The target was L-rhamnose mutarotase from Actinomycetes, an enzyme that interconverts the α and β forms of L-rhamnose.

Target sequence: MHPDVDEFEFTTRLAAGRERAYEECHRAVPRDLDASMRDAGVLAWAIFRNGTVLTHRVVARDAEAMRAALDADPVNRRWQEEVAPFLDDGARPAPEPHERHEPHEPGALIWDLSWPVR

The starting binder was a nanobody: QVQLQESGGGLVQAGGSLRLSCAASGSIESFLKLGWYRQAPGKLRELVAAITYSGITAYADSVKGRFTISRDNAKNTVYLQMNSLKAEDTAVYYCNARINLYWGGDSYWGQGTQVTVSS

A model of the two together, with the target as the first chain:
């Protein structure tokens, strides 16, 4: 039982062929990003990769407050700009209302908030 | 919620120029990435040009040197200047915006504007 925390999951998708570069980028995240995440109330964040699908598992003190803090944080915004080229750039057609959500296995752990920083 | 509206499409002769505009219903200054994509009949939608939050641009190889993306945050508008147009540039052009990578909704797309290049 983990009282007074929010746990949630979401997925992102890598552009094909960018898997290695994405993992390299996350081998040791910047020290200021690590501090920003912890200041925003992130208690744990893990990223798993299965093919091009990335599963993010997050534990936060308060998910709504965390999202607001990270959205306003210039360090996080710069980081997302650096990561964006590795992600699917929208080559897919716009989602249709009937498109199915696929069940997935999260795959291998490729990054965790407890890992070293640079 | 952001709405995007493209304009400036039309019929143009090969070698000509055209400028597309994409007006946003709200501020675009803080968007992570703004871009132009195109889709010709029977083909997948492809990236044409993108401009990031810090002003870094990227272009498809097929348009590099001929197309220029820019933005005007005061007008909440992103532009695509298309020069030296070729028949292969014929497509519906879509404006796209992403606020962040993780939450805050899906990517936003415009309705599209037709560009037709005749010889």
């Amino acid at each position: 039982m983990h009282p007074d925390v929010d746990e949630f999951e979401f997925t992102t998708r890598l552009a094909a062929g960018r898997e290695r570069a994405y993992e390299e980028c996350h081998r040791a995240v910047p020290r200021d990003l690590d501090a920003s995440m912890r200041d925003a109330g992130v208690l744990a964040w893990a990223i798993f990769r299965n093919g091009t699908v990335l599963t993010h598992r997050v534990v936060a003190r308060d998910a709504e407050a965390m999202r607001a803090a990270l959205d306003a944080d210039p360090v996080n915004r710069r980081w997302q700009e650096e990561v964006a080229p590795f992600l699917d750039d929208g080559a897919r057609p716009a989602p249709e209302p009937h498109e199915r959500h696929e069940p997935h296995e999260p795959g291998a752990l490729i990054w965790d908030l407890s890992w070293p920083v640079r | 919620q952001v709405q995007l509206q493209e304009s400036g499409g039309g019929l143009v002769q090969a070698g000509g120029s055209l400028r597309l505009s994409c007006a946003a219903s709200g501020s675009i200054e803080s968007f992570l990435k703004l871009g132009w994509y195109r889709q010709a009949p029977g083909k997948l939608r492809e990236l044409v040009a993108a401009i990031t939050y810090s002003g870094i641009t990227a272009y498809a190889d097929s348009v590099k040197g001929r197309f220029t993306i820019s933005r005007d945050n005061a007008k909440n508008t992103v532009y695509l200047q298309m020069n030296s147009l070729k028949a292969e540039d014929t497509a519906v052009y879509y404006c796209n915006a992403r606020i962040n990578l993780y939450w805050g909704g899906d990517s936003y797309w415009g309705q599209g504007t037709q560009v037709t290049v005749s010889s």

The target's site comprised a helical stretch from R77 to P85, the loop from L87 to R92, and a largely hydrophobic patch around F10, W45 and M66. The binder's CDR1 and CDR2 met the helix, CDR3 spanned helix and patch, and the framework lay against the loop. Numbering is sequential along each chain and follows no antibody scheme. All structures and binding effects here were computed, and only experiments could confirm them.

The first mutant combined Y53I and L101W. Binder Y53 had rested on target R77, while L101 had touched target Q80, V83, A84 and L87. The mutant came out behind the starting design in the prediction, with no reliable pose. Tryptophan may have been too bulky for the space beside the helix, although either edit could have been responsible.

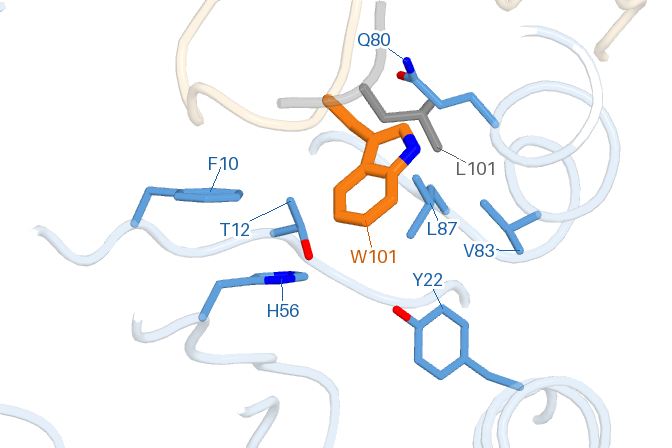
L101W near target Q80, V83 and L87, with the old side chain gray, the new one orange and target residues blue. Only one of the repeated predictions is pictured each time, with dashes for its possible hydrogen bonds; the text goes by what most predictions agree on, which may be fewer bonds.

With the starting design still the incumbent, or running best, Y53H and G55I changed the tyrosine on target R77 and a glycine that grazed target E81. The pair was expected to hurt. Its placement was too uncertain for contacts to explain why, but replacing flexible glycine with a branched residue could have strained CDR2.

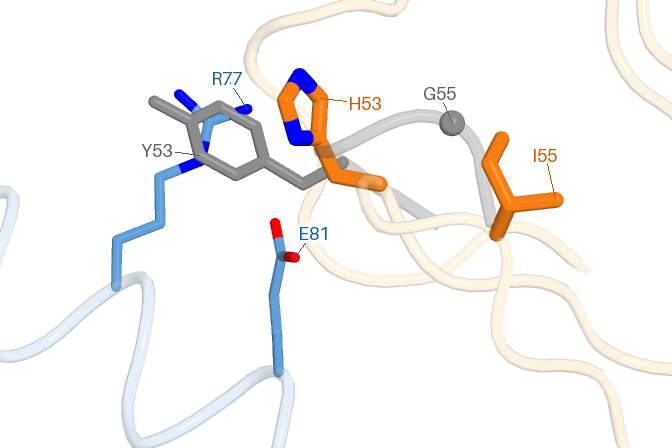
Y53H and G55I beside target R77 and E81.

L32R and Y102D replaced a CDR1 leucine lying against target Q80 and E81 and a CDR3 tyrosine nestled among target F10, T12, W45 and Q80. By the model, this mutant was less likely to bind, and it found no clear position. Both edits introduced charge, and an aspartate would plausibly have been costly to bury among aromatic rings.

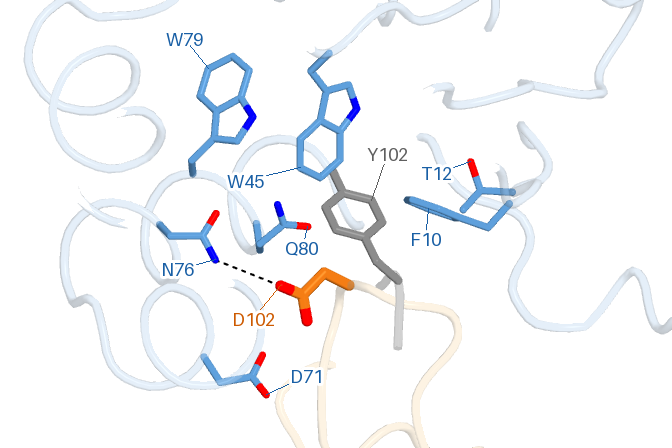
Y102D among target F10, T12, W45 and Q80.

F31H and Y102H altered that same tyrosine and a CDR1 phenylalanine that only brushed target R77. The result was a poorer predicted binder without a dependable pose. Histidine kept a ring at binder position 102, but perhaps one too small and polar for the patch.

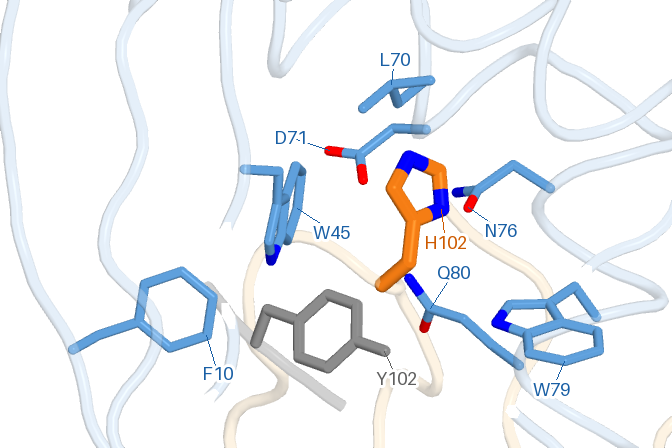
Y102H, laid onto the earlier design's pose, near target F10, W45 and Q80.

A58V and L101V changed a CDR2 alanine with no lasting target contact and the CDR3 leucine beside the helix. This mutant came out ahead in the prediction and became the incumbent. V58 now reached target P85, while V101 kept a backbone hydrogen bond to target Q80 and contact with Q80, A84 and L87, giving up V83. The added nonpolar contact, a neater fit at 101, or both could have accounted for the gain.

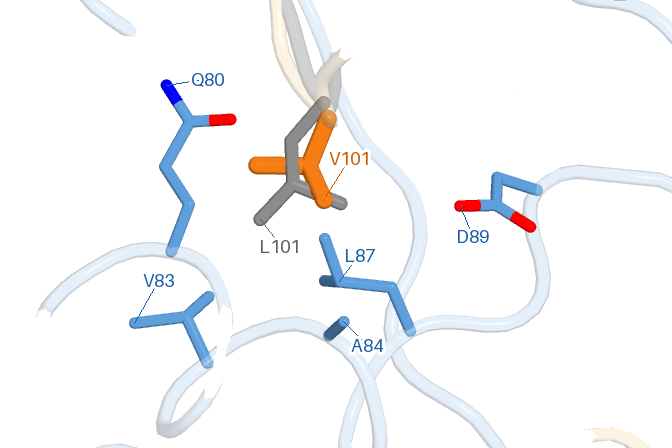
L101V beside target Q80, V83, A84 and L87.

L32V and Y53M replaced the leucine on target Q80 and E81 and the tyrosine, which now made a backbone hydrogen bond to target E81. Predicted binding was essentially unchanged, so the incumbent stayed. V32 touched target R77, E81 and A84, whereas M53 only skimmed R77 and E81. Elsewhere, binder E29 gained a backbone hydrogen bond to target R77, but binder T52 and W103 lost their bonds to target E81 and D71. Gains and losses may have cancelled.

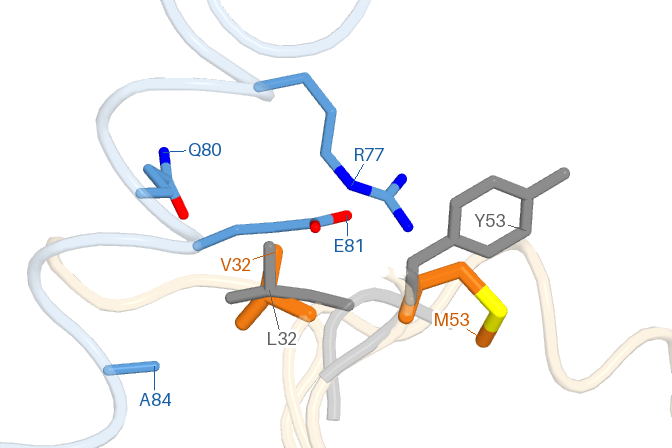
L32V and Y53M near target R77, Q80, E81 and A84.

T52V and Y53S changed neighbouring CDR2 residues, both hydrogen-bonded to target E81. The edits were expected to help, and both were carried forward. V52 lay against target E81, A84 and P85, and S53 hydrogen-bonded to target R77 and E81, although binder S54 traded its bonds to E81 for simple contact. The pair probably divided the work well, with valine covering the helix's nonpolar end and a small hydroxyl meeting its charged side chains.

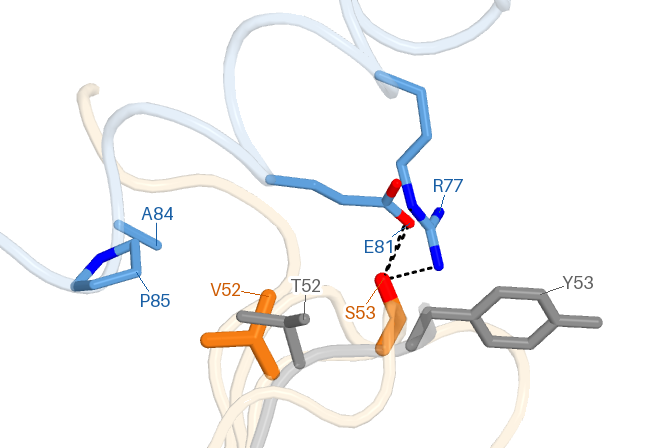
T52V and Y53S against target R77, E81, A84 and P85.

S54F and R98S replaced the serine touching target E81 and a CDR3 arginine that formed a salt bridge with target D89. The mutant fell far behind in the prediction and could not be placed with confidence. Losing the charge pair, pressing a large ring against a glutamate, or both may have been the cause.

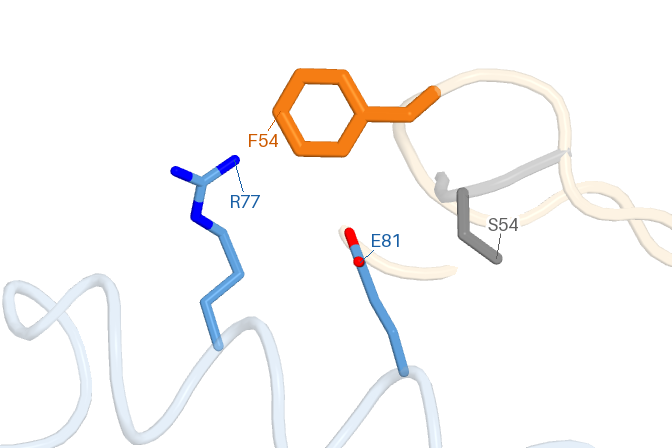
S54F near target R77 and E81.

In the mutant with K33S and V52S, the old lysine had bonded to the backbone of target L87 and paired with target D89, and the valine had covered target E81, A84 and P85. This was a much poorer predicted binder, lacking a settled pose. Serine was presumably too short to replace the lysine and too polar to replace the valine.

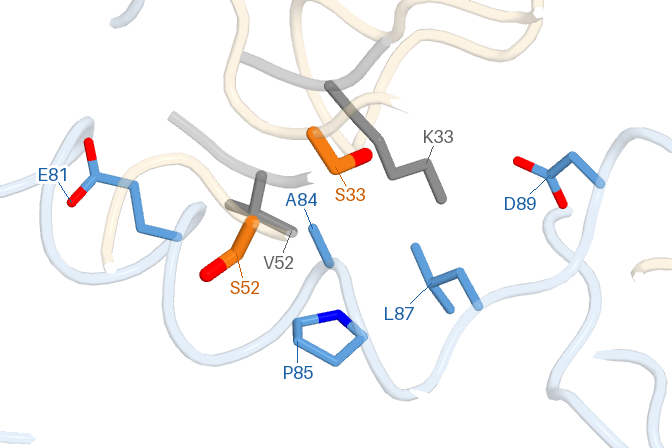
V52S and K33S near target E81, A84, P85, L87 and D89.

L32S and W103L changed the leucine on target Q80 and E81 and a CDR3 tryptophan that touched target F10, M66 and R67 and hydrogen-bonded to D71. Binding was far less likely, by the model, and no trustworthy pose emerged. Both edits removed nonpolar surface, and leucine could not donate the indole's hydrogen bond, so two anchors may have weakened together.

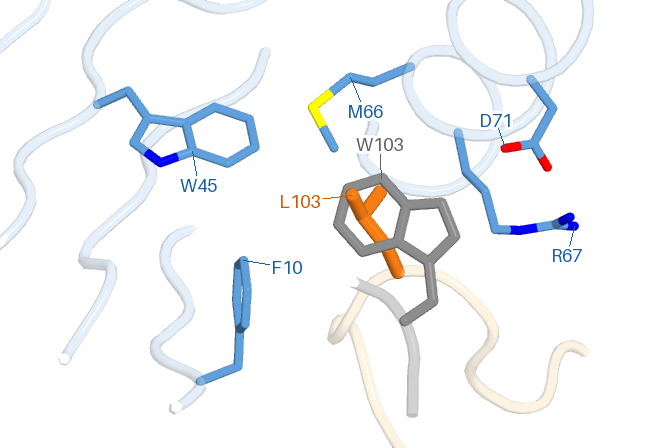
W103L among target F10, W45, M66, R67 and D71.

S54N and I99L replaced the serine against target E81 and a CDR3 isoleucine with no consistent target contact. A better predicted binder resulted, and it became the incumbent. N54 still touched target E81, L99 only grazed target R77, and binder N100 lost a hydrogen bond to target D71. These contacts did not explain the improvement.

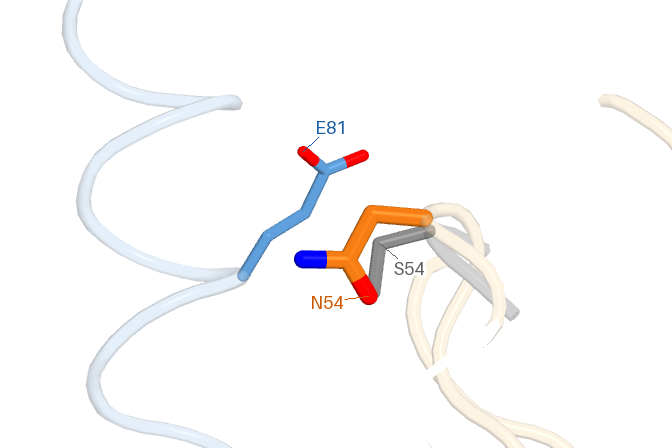
S54N beside target E81.

V58F and W103Y altered the valine on target P85 and the tryptophan, which now also touched target W45. The prediction put this mutant behind the incumbent. F58 still met target P85, and Y103 touched target W45, M66, R67 and L70, but lacked the F10 contact and the bond to D71. Binder F31, K33 and Y37 also lost hydrogen bonds. Tyrosine may have been an incomplete substitute for tryptophan, though the bulk at 58 could have contributed.

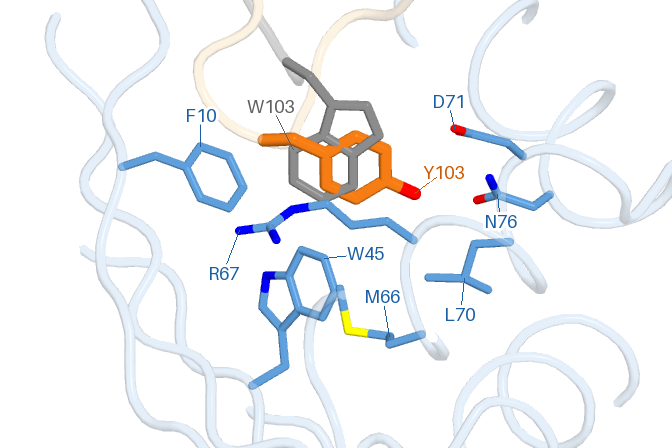
W103Y among target F10, W45, M66, R67, L70 and D71.

V52R and S53G replaced the valine on target E81, A84 and P85 and the serine bonded to target R77 and E81. These edits were expected to hurt greatly. The nanobody adopted a different pose, in which R52 formed a salt bridge with target D6 and bonded to the backbone of target D4, V5 and R61, while G53 made no stable contact. Arginine probably suited that acidic segment better than the helix's nonpolar end, but the new bonds apparently did not repay those lost.

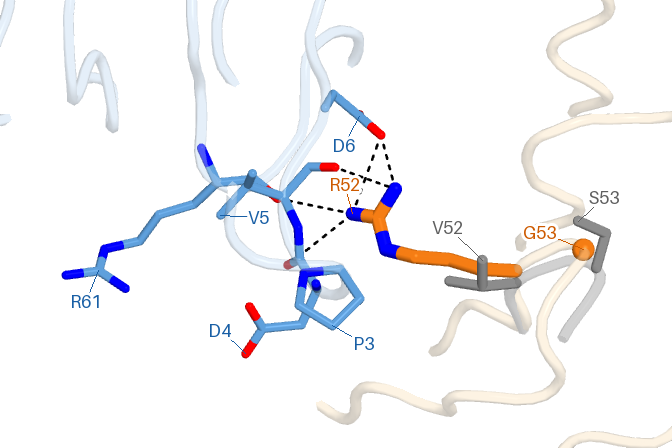
V52R and S53G, with the old binder laid onto the new pose, near target D4, V5, D6 and R61.

L32F and V101K changed the leucine lying across target R77, Q80 and E81 and the valine against target Q80, A84 and L87. By the model, the mutant was much less likely to bind, and its position was unresolved. Lysine may have brought charge into a mostly nonpolar spot, and phenylalanine may have crowded the helix.

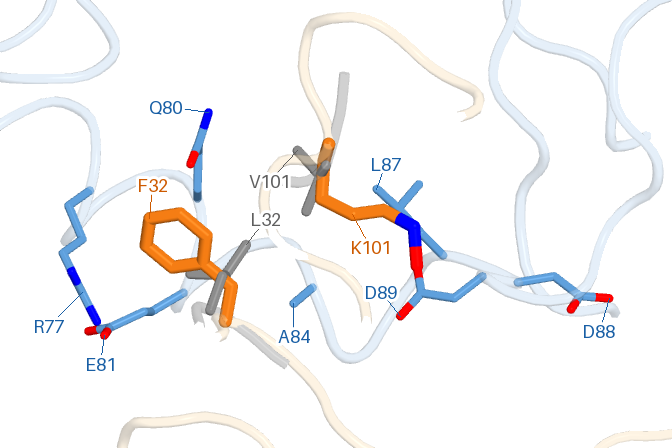
V101K and L32F near target R77, Q80, E81, A84 and L87.

K33L and V101I replaced that same valine and the lysine, which now bonded to the backbone of target A84 and L87. The mutant came out about level in the prediction and was not kept. L33 rested on target A84, and I101 added target V83 to the valine's contacts. Extra nonpolar packing may have offset the lost hydrogen bonds, including one from binder F31 to target R77, and a new approach of like charges, binder R45 and target R92.

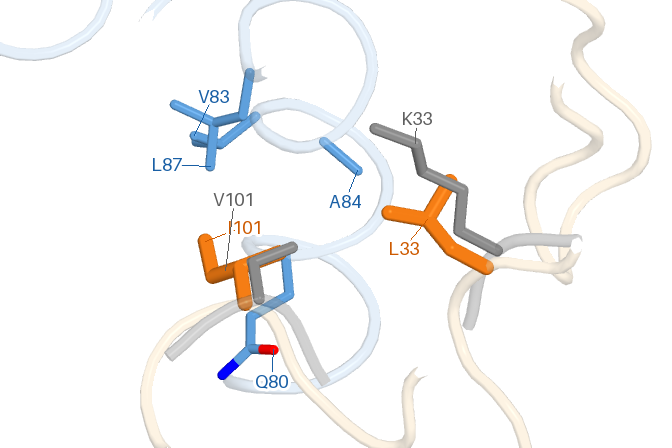
V101I and K33L beside target Q80, V83, A84 and L87.

K33R and N54S changed the lysine bonded to target A84 and L87 and the asparagine on target E81. This mutant was a far poorer predicted binder. R33 kept only the bond to target L87, and S54 still touched target E81, while binder F31 and Y37 lost bonds to target R77 and G90. Since an earlier incumbent had tolerated S54, the larger arginine was the likelier cause, though neither edit was tested alone.

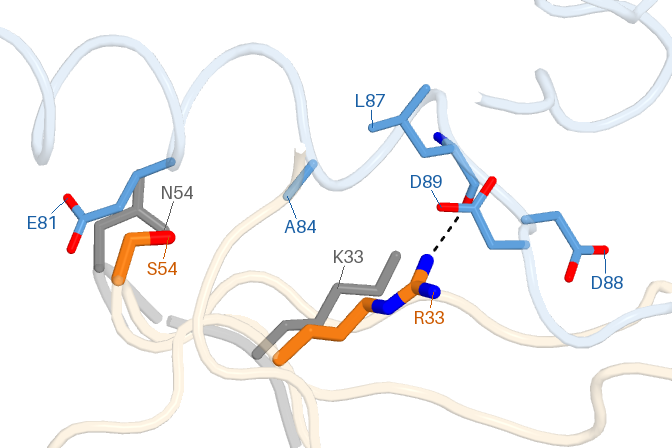
K33R and N54S near target E81, A84, L87 and D89.

The best design overall carried T52V, Y53S, S54N, A58V, I99L and L101V. It came out far ahead of the start in the prediction, with a confidently modelled interface.

Final sequence: QVQLQESGGGLVQAGGSLRLSCAASGSIESFLKLGWYRQAPGKLRELVAAIVSNGITVYADSVKGRFTISRDNAKNTVYLQMNSLKAEDTAVYYCNARLNVYWGGDSYWGQGTQVTVSS

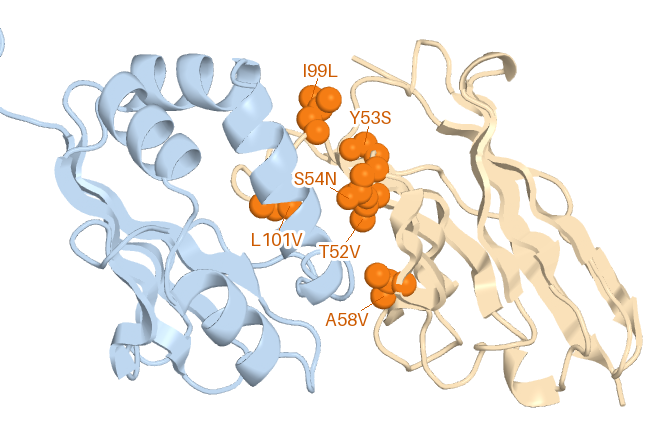
The final complex, with the target pale blue, the binder pale orange and side chains that differ from the start as orange spheres.

For this target, the predictions favored large aromatics at binder Y102 and W103, covering the patch around target F10 and W45, with the tryptophan bonding to target D71. Along the helix they favored modest aliphatic side chains: leucine or valine at binder position 32, valine at 52 and 58, and valine or isoleucine at 101. Small polar residues, binder S53 and N54, suited the charged surface at target R77 and E81. Binder K33, Y37 and R45 held the target's loop through hydrogen bonds, although leucine was tolerated at 33.

Because the edits came in pairs, the warnings were inferences. The predictions disfavored designs that put charge at binder positions 32, 52, 101 or 102, added aromatic bulk at 32, 54, 58 or 101, shrank Y102 or W103, removed R98, or placed serine or arginine at 33.